# Substitutions in a minibinder against an Ignicoccus PadR family regulator

The target is a PadR family transcriptional regulator from Ignicoccus.

Target sequence: MRKLLEVKVKLGANEYKLNPLSLYILKSLAEKPKNGYDILKEIRKLTDGRWVPPKSTIYPTLKKMVQQGLLNVDEHGLYTITEEGRKLLNKIIESKEELEILKENVRLIEKLIESVASEGDGSST

Starting binder sequence: SDEEFERRAAEAVERLKRALREILRLRRAGEISEEEFAELMEDWIDRAAEVIEAVYEHERRRAAQ

This is the structural model for those sequences.
């Protein structure tokens, strides 16, 4: 089952499936090392506090990315992007067709959400 | 058939809208916590992506015919 919010990227013999959270984590950690709390705080700021991924989502995502060799983590919980992670991020940036598909899918989901929000206003206008 | 698929897709979209409306209602009524709301929204987003993926794959198959 393929999710439209995932980007599939082949790098050497490996194939990675990344969702928007995973993509954001790669981009964020490419700037500098951060712990999980820093990443949550950044997402909270980007969404003006309207939505923050639960700890039950972000920490398993970070763990999976470490297991995939995209991130390292030290004994203090500081995450660092690996060379493989940087290569993957660069390949995603170069994959214009995949990024456009992802952008359109995000727009479709946003339209569905807005459609419901408009109905809650009483509809007539 | 294409007509049957489009009807089922429209029904799936309507189910997504109803589910989202209920999640938002529960949140506004204070009946779910911030964490429960976030979990319900993540599940909803996953289901919405599945419906959109099905529509996208159906349209690609038609165009490639």
């Amino acid at each position: 089952m393929r999710k439209l919010l995932e980007v599939k990227v082949k790098l050497g013999a490996n194939e990675y499936k990344l969702n928007p959270l995973s993509l954001y984590i790669l981009k964020s950690l490419a700037e500098k090392p951060k712990n999980g709390y820093d990443i949550l705080k950044e997402i909270r700021k980007l969404t003006d506090g309207r939505w923050v991924p639960p700890k039950s989502t972000i920490y398993p995502t970070l763990k999976k990315m470490v297991q995939q060799g995209l991130l390292n983590v030290d004994e203090h919980g500081l995450y660092t992007i690996t060379e493989e992670g940087r290569k993957l991020l660069n390949k995603i940036i170069e994959s214009k067709e995949e990024l456009e598909i992802l952008k359109e899918n995000v727009r479709l989901i946003e339209k569905l959400i807005e459609s419901v929000a408009s109905e809650g206003d009483g509809s007539s206008t | 058939s294409d007509e049957e698929f489009e009807r089922r897709a429209a029904e799936a979209v309507e189910r997504l809208k109803r589910a989202l409306r209920e999640i938002l209602r529960l949140r506004r009524a204070g009946e779910i916590s911030e964490e429960e709301f976030a979990e319900l929204m993540e599940d909803w987003i996953d289901r919405a992506a599945e419906v959109i993926e099905a529509v996208y794959e159906h349209e690609r198959r038609r165009a490639a015919q």

All structures and binding changes here are computed predictions, not measurements.

## 1. Glu53Val

The starting binder, our first template, has no reliable placement on the target, so Glu53 in its second helix has no assignable partners. The Glu53Val mutant shows poorer predicted binding. Its placement is also uncertain, leaving no contacts to explain the drop.

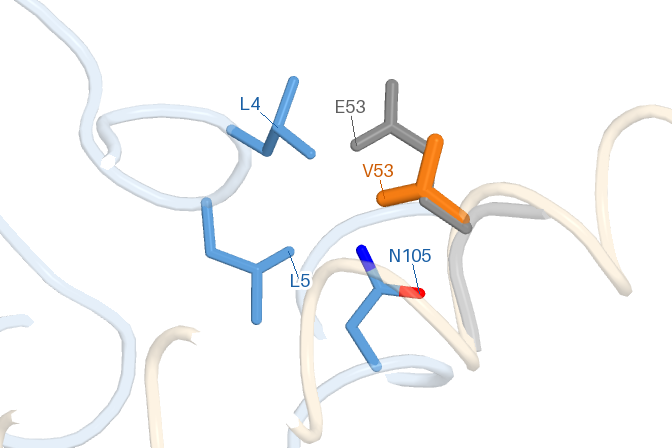
Glu53Val by target Leu4, Leu5 and Asn105, with the old binder overlaid on the new pose (old side chain gray, new orange, target blue). Dashes in these pictures mark polar contacts in a single prediction; the text goes by what most predictions agree on, which may be fewer bonds.

## 2. Ala49Val

Binder Ala49, also in helix 2, likewise has no known partners. I'd call Ala49Val a big winner for predicted binding. The binder now docks in a defined way, with Val49 against target Leu4 and Leu5. Valine's two extra methyl groups probably fill a hydrophobic space that alanine leaves open. This mutant becomes the template.

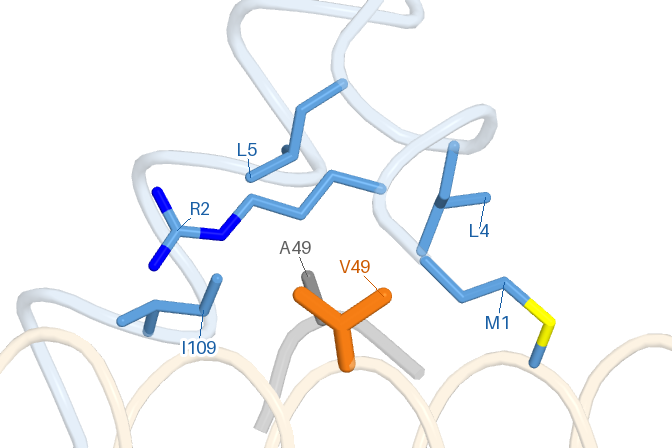
Ala49Val among target Met1, Arg2, Leu4, Leu5 and Ile109.

## 3. Tyr56Arg

Binder Tyr56, further along helix 2, lies against target Leu4 and hydrogen-bonds to Asn105. Tyr56Arg renders the binder less potent in the prediction.

Arginine keeps a bond to Asn105 but trades Leu4 for Ile101. Binder Asp46 gains target Arg2, while Glu34 loses its salt bridge to target Arg44, and Glu35 and Glu42 leave target Pro54. Losing the ring seems to unsettle distant contacts.

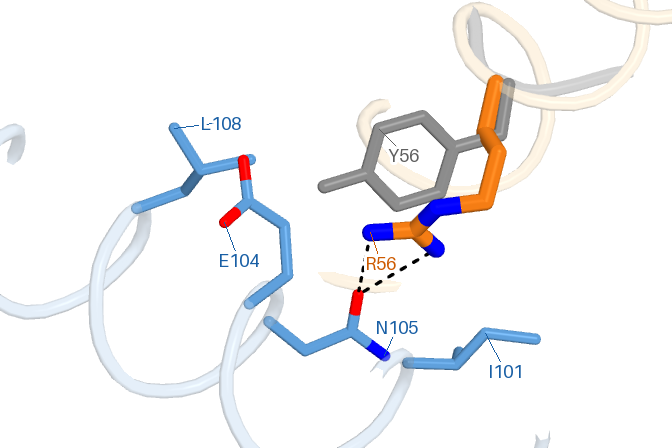
Tyr56Arg by target Ile101, Glu104, Asn105 and Leu108, with the old binder overlaid on the new pose.

## 4. Glu34Arg, Glu42Asp, Ile45Leu and Val49Ser

In the template, Glu34 and Glu42 form salt bridges with target Arg44 and Arg2, and Glu42 also touches Pro54. Ile45 meets target Trp51 and Ile109, and Val49 meets Leu4 and Leu5. If you make these four substitutions, predicted binding goes down sharply.

No dependable pose remains. Charge reversal beside target Arg44 and a polar serine against leucines are both plausible causes, but neither is isolated.

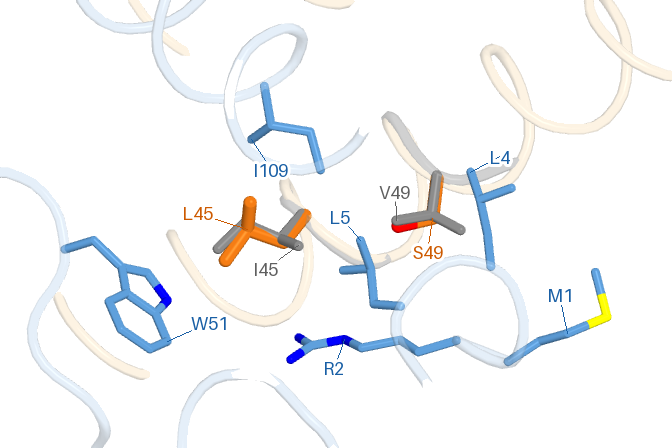
Val49Ser and Ile45Leu overlaid on the template's pose, near target Leu4, Leu5, Trp51 and Ile109.

## 5. Glu53Val

This substitution returns on the Val49 template, where Glu53 rests against target Leu4. Benchmarked against that template, the mutant ranks far lower for predicted binding. Its docking becomes uncertain. Valine should suit a leucine neighbor, so the local contact does not explain this.

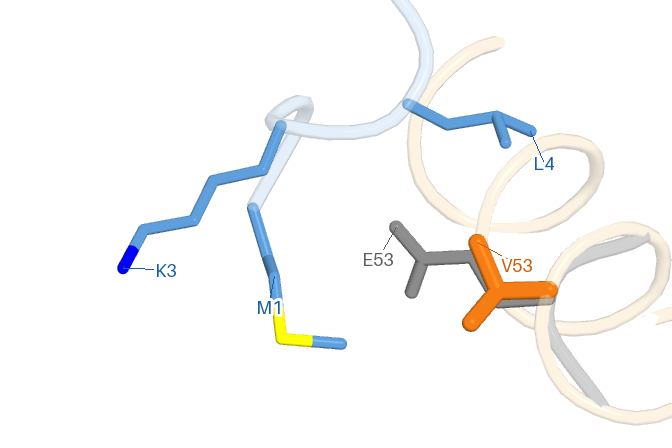
Glu53Val overlaid on the template's pose, beside target Met1, Lys3 and Leu4.

## 6. Glu53Lys

The same binder glutamate, next to target Leu4, now has its charge reversed. If Glu53Lys is tested, it should come out far behind the template. The model cannot place it reliably. Target Lys3 might repel lysine, but neutral valine also fares badly, so this template may depend on glutamate itself.

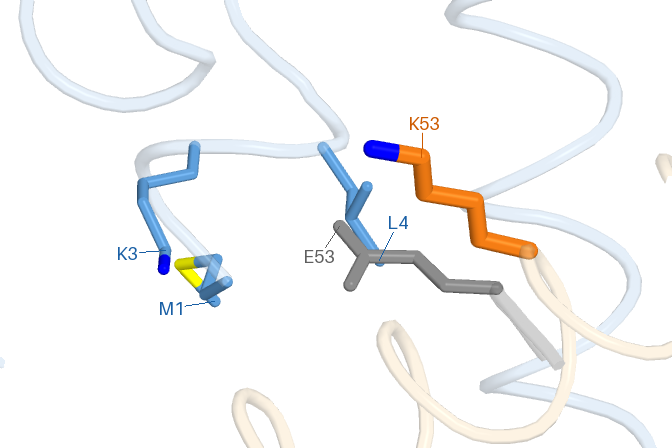
Glu53Lys beside target Met1, Lys3 and Leu4.

## 7. Ala38Phe and Glu53Asp

Both binder positions lie in helix 2, with Ala38 against target Pro54 and Glu53 against Leu4. The double mutant shows much poorer predicted binding and no settled pose. Phenylalanine may crowd the proline's loop, or aspartate may be too short to replace glutamate.

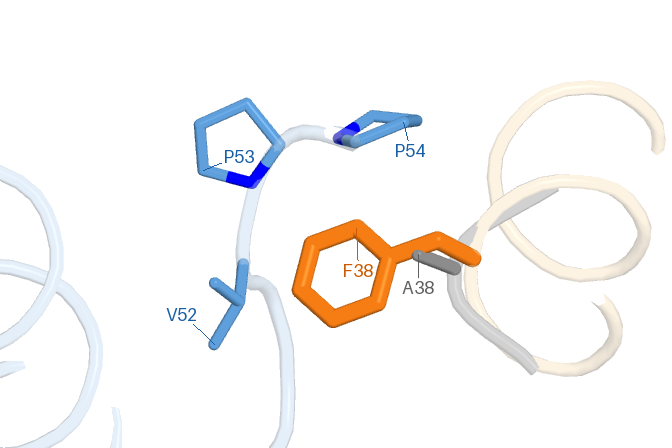
Ala38Phe overlaid on the template's pose, by target Val52, Pro53 and Pro54.

## 8. Glu35Asp and Glu53Asp

Binder Glu35 touches target Pro54, and Glu53 touches Leu4. Each is shortened by one methylene. I'd call this pair a heavy loser for predicted binding. The defined pose disappears although both charges are kept, suggesting that reach or helix stability matters, since aspartate is the poorer helix former.

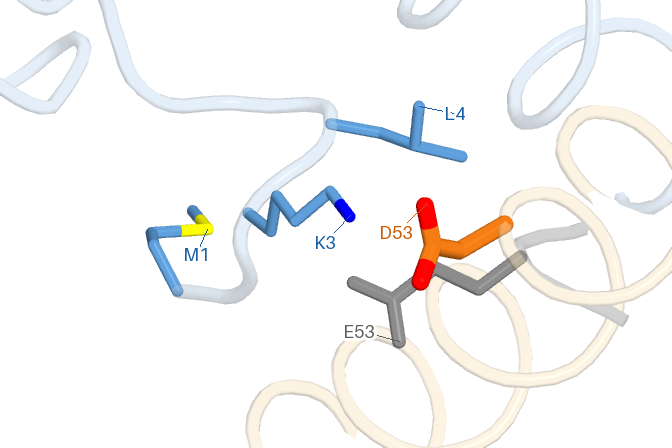
Glu53Asp beside target Met1, Lys3 and Leu4.

## 9. Tyr56Ile

Binder Tyr56 offers packing to target Leu4 and a hydrogen bond to Asn105. Tyr56Ile is predicted to render the binder far less potent, and its placement becomes unreliable. Isoleucine has neither ring nor polar tip. Arginine, which keeps a hydrogen bond, costs less, so both features probably count.

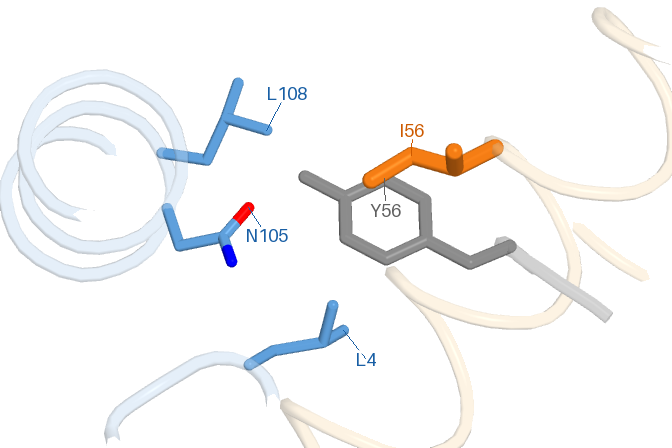
Tyr56Ile near target Leu4, Asn105 and Leu108.

## 10. Val49Ser and Glu53Gln

Binder Val49 contacts target Leu4 and Leu5, and Glu53 shares Leu4. If you make both substitutions, modelled binding drops steeply. No trustworthy pose emerges. Serine gives up hydrophobic bulk and glutamine gives up charge, and either could be responsible.

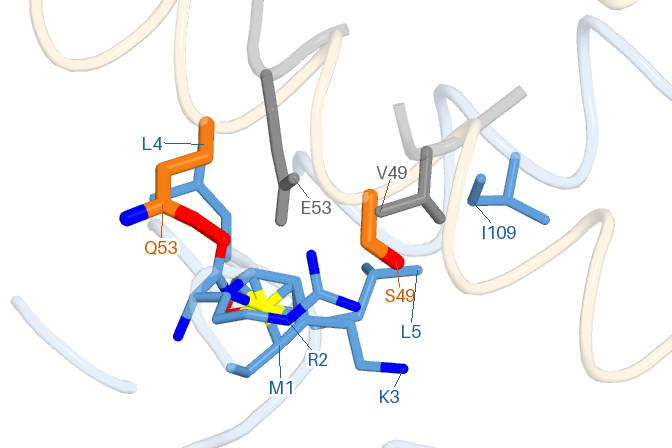
Val49Ser and Glu53Gln near target Met1, Lys3, Leu4, Leu5 and Ile109.

## 11. Phe37Tyr

Binder Phe37, in helix 2, only grazes target Gly49. Compared with the template, Phe37Tyr ranks higher for predicted binding.

Tyr37 lies against target Arg50 and hydrogen-bonds to its backbone, while binder Arg27 gains a bond to the Gly49 backbone. The added hydroxyl probably helps anchor this loop, where backbone groups are free to take partners. This is the new template.

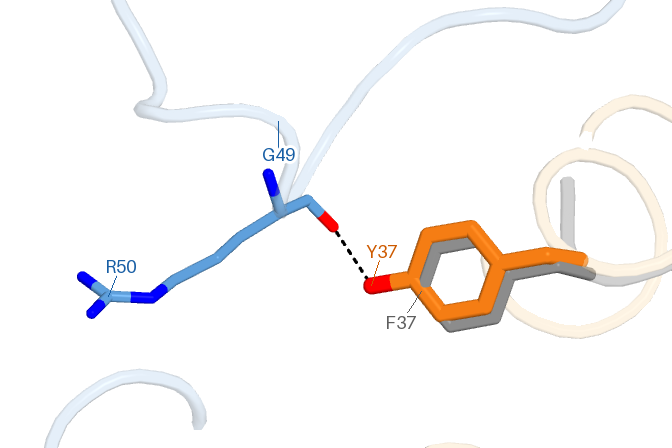
Phe37Tyr beside target Gly49 and Arg50.

## 12. Arg27Leu and Val49Lys

Binder Arg27, in helix 1, bonds to the target's Gly49 backbone but sits near the similarly charged Arg44. Val49 touches target Leu4 and Leu5. If this pair is tested, it should fall well behind the template.

The model finds no convincing pose. Any relief of repulsion is presumably outweighed by the lost hydrogen bond, a charge placed against leucines, or both.

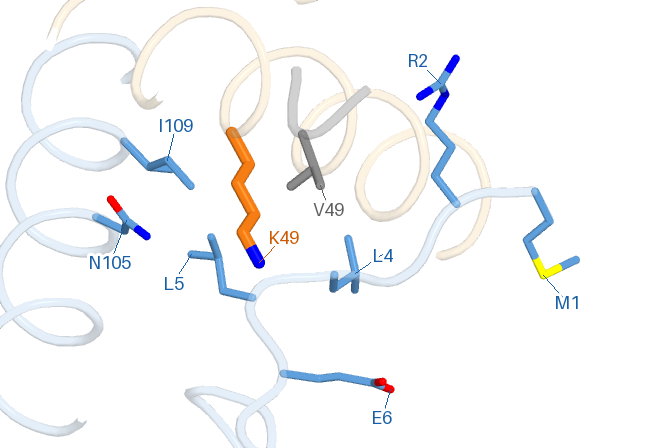
Val49Lys near target Arg2, Leu4, Leu5, Asn105 and Ile109.

## 13. Leu16Gln, Arg18Ala, Leu24Phe and Glu39Asn

In binder helix 1, Leu16 touches target Leu112, Arg18 has no lasting partner, and Leu24 meets Val116 and Ala117. In helix 2, Glu39 touches target Pro54. This mutant shows better predicted binding.

Gln16 and Ala18 make no consistent contact, while Phe24 and Asn39 keep their predecessors' partners. The larger ring may cover Val116 and Ala117 more fully, but no substitution can be credited alone. All four enter the template.

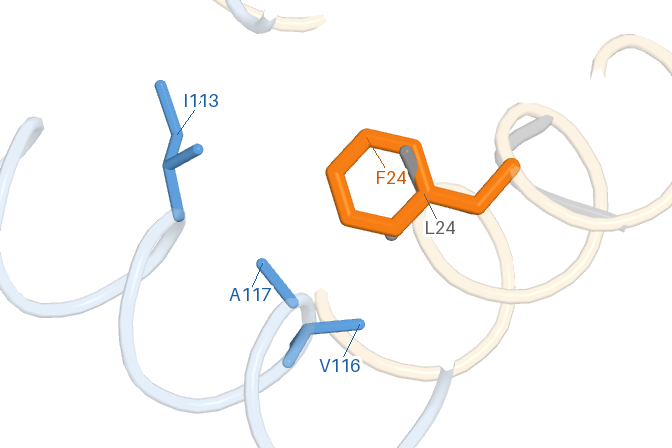
Leu24Phe by target Ile113, Val116 and Ala117.

## 14. Asp46Glu and Glu53Val

In binder helix 2, Asp46 just brushes target Arg2, and Glu53 rests on Leu4. I'd call this pair a winner for predicted binding.

Glu46 forms a salt bridge with target Arg2, Val53 touches Leu4 and Asn105, and Val49 adds Ile109. Binder Ile52 and Tyr56 leave Leu4, and Tyr56 swaps its Asn105 bond for packing and hydrogen bonding with target Glu104.

Val53 alone lowers predicted binding on two earlier templates. The longer Glu46 may supply an anchor that makes it acceptable, though the intervening substitutions could also matter. Both are carried forward.

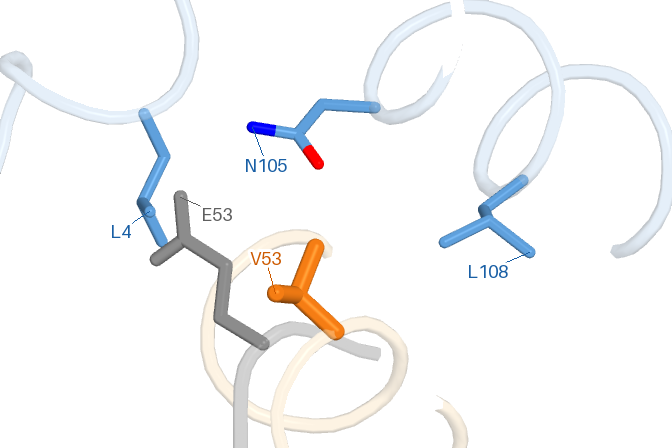
Glu53Val by target Leu4, Asn105 and Leu108, with the old binder overlaid on the new pose.

## 15. Phe24Leu, Glu34Thr, Asn39Pro and Val49Tyr

Binder Phe24 covers target Val116 and Ala117, Glu34 pairs with Arg44, Asn39 touches Pro54, and Val49 sits among Leu4, Leu5 and Ile109. Together, the substitutions render the binder much less potent in the model.

Its position is no longer defined. Likely contributors include the removed salt bridge, a helix-breaking proline and an oversized tyrosine.

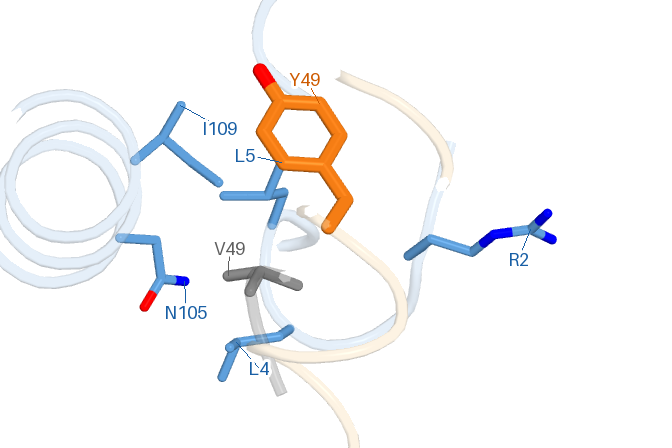
Val49Tyr among target Arg2, Leu4, Leu5, Asn105 and Ile109.

## 16. Val49Asn

Binder Val49 touches target Leu4, Leu5 and Ile109. If you make Val49Asn, predicted binding falls a long way.

Asn49 retains only Leu5. Binder Val53 also loses target Asn105, and Tyr56 loses Glu104. Asparagine is close to valine in size, so its polar amide is probably the problem among these hydrocarbon side chains.

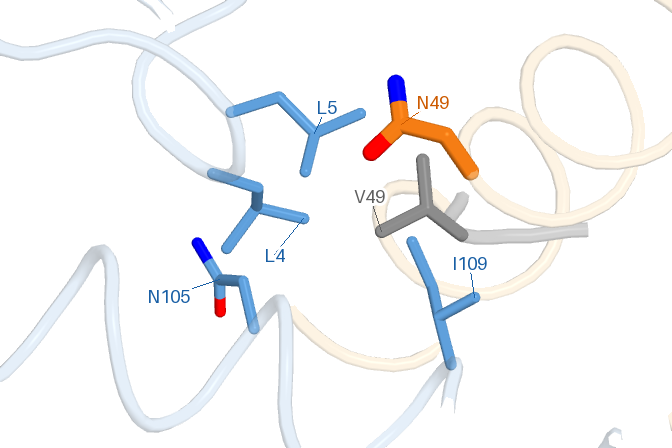
Val49Asn among target Leu4, Leu5, Asn105 and Ile109.

## 17. Ile52Leu and Tyr56Phe

In binder helix 2, Ile52 contacts target Leu108 and Ile109. Tyr56 lies against target Glu104 and Leu108 and hydrogen-bonds to Glu104. Set against the template, the double mutant ranks far lower for predicted binding.

Leu52 keeps both partners and adds Leu112, whereas Phe56 retains only packing with Glu104. The missing hydroxyl is a reasonable suspect, although leucine's different branching may also shift the helix.

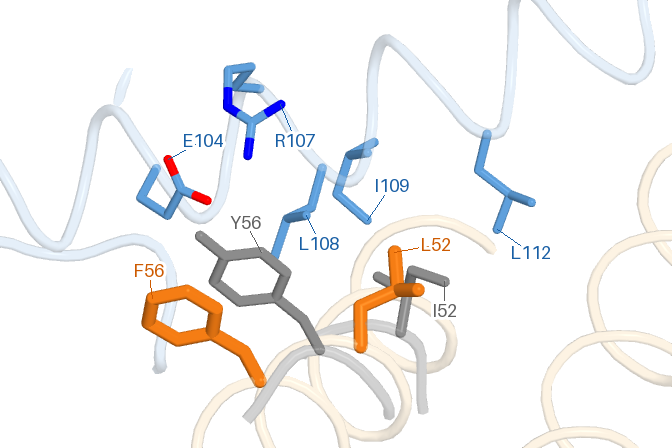
Ile52Leu and Tyr56Phe by target Glu104, Arg107, Leu108, Ile109 and Leu112.

## 18. Lys17Leu and Glu35Asp

Binder Lys17, in helix 1, lies along target Leu112 and Val116. Glu35 touches target Pro54 and Lys55 and bonds to the Lys55 backbone. If tested, this mutant should trail the template by a wide margin.

It has no reliable pose. Aspartate may not reach that backbone, but Glu35Asp never appears alone, and leucine may replace lysine's long chain poorly.

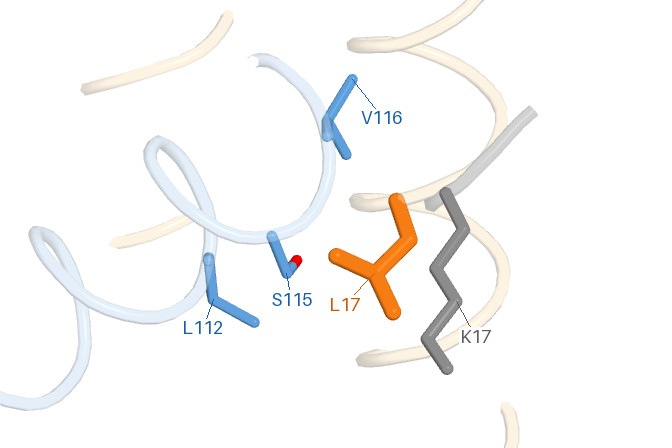
Lys17Leu by target Leu112, Ser115 and Val116.

## 19. Asn39Glu, Val49Leu, Val53Glu and Tyr56Arg

Binder Asn39 touches target Pro54, Val49 meets Leu4, Leu5 and Ile109, Val53 meets Leu4 and Asn105, and Tyr56 engages Glu104 and Leu108. The mutant shows far poorer predicted binding.

Glu39 only skims target Pro54 and Ser56, Leu49 trades Leu4 for Asn105, and Glu53 has no stable partner. Arg56 merely hydrogen-bonds to Asn105, and binder Glu35 loses target Lys55. Reduced packing around Leu4 and Leu108 may explain the loss.

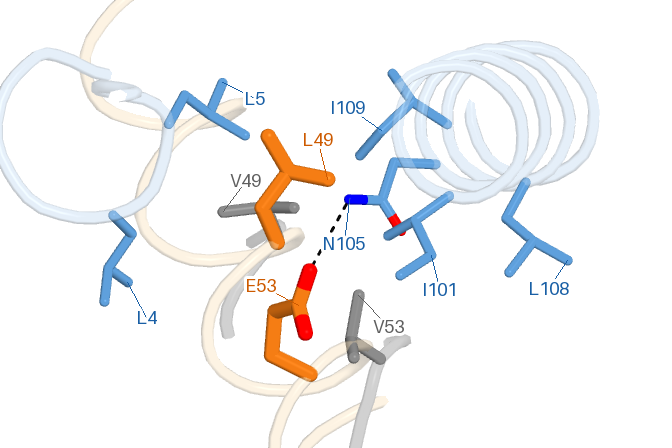
Val49Leu and Val53Glu among target Leu4, Leu5, Asn105, Leu108 and Ile109.

## What this target wants from a binder

The best design is mutant 14, which carries Leu16Gln, Arg18Ala, Leu24Phe, Phe37Tyr, Glu39Asn, Asp46Glu, Ala49Val and Glu53Val. Its interface is confidently modelled, and its predicted binding far exceeds the starting binder's.

Final binder sequence: SDEEFERRAAEAVERQKAALREIFRLRRAGEISEEEYANLMEDWIERAVEVIVAVYEHERRRAAQ

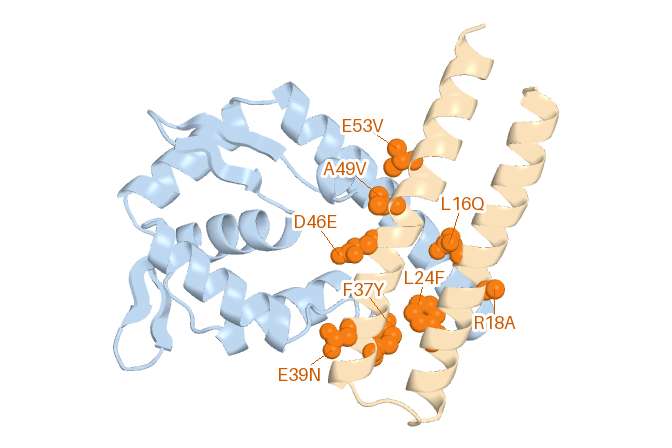
The final complex, with the target pale blue, the binder pale orange and substituted side chains as orange spheres.

The predictions favor a hydrophobic center on binder helix 2, above all a compact valine at 49 against target Leu4, Leu5 and Ile109. Binder Ile45 and Ile52 extend that patch to target Trp51 and Leu108. Binder Lys17, Leu20, Phe24, Met41 and Trp44 cover the target helix from Leu112 to Ala117, though none is varied alone.

Around this center, the predictions favor binder tyrosines at 37 and 56, hydrogen-bonding to the target's Arg50 backbone and to Glu104. The best design also uses glutamates at 34, 35 and 46 to reach target Arg44, the Lys55 backbone and Arg2. Position 53 depends on context, with valine favored only in the later design containing Glu46.

The predictions argue against alanine or polar residues at binder position 49 and against replacing Tyr56. More tentatively, because the evidence comes from combined substitutions, they discourage bulky residues at 38 or 49, proline within helix 2, and shortening or recharging the interface glutamates.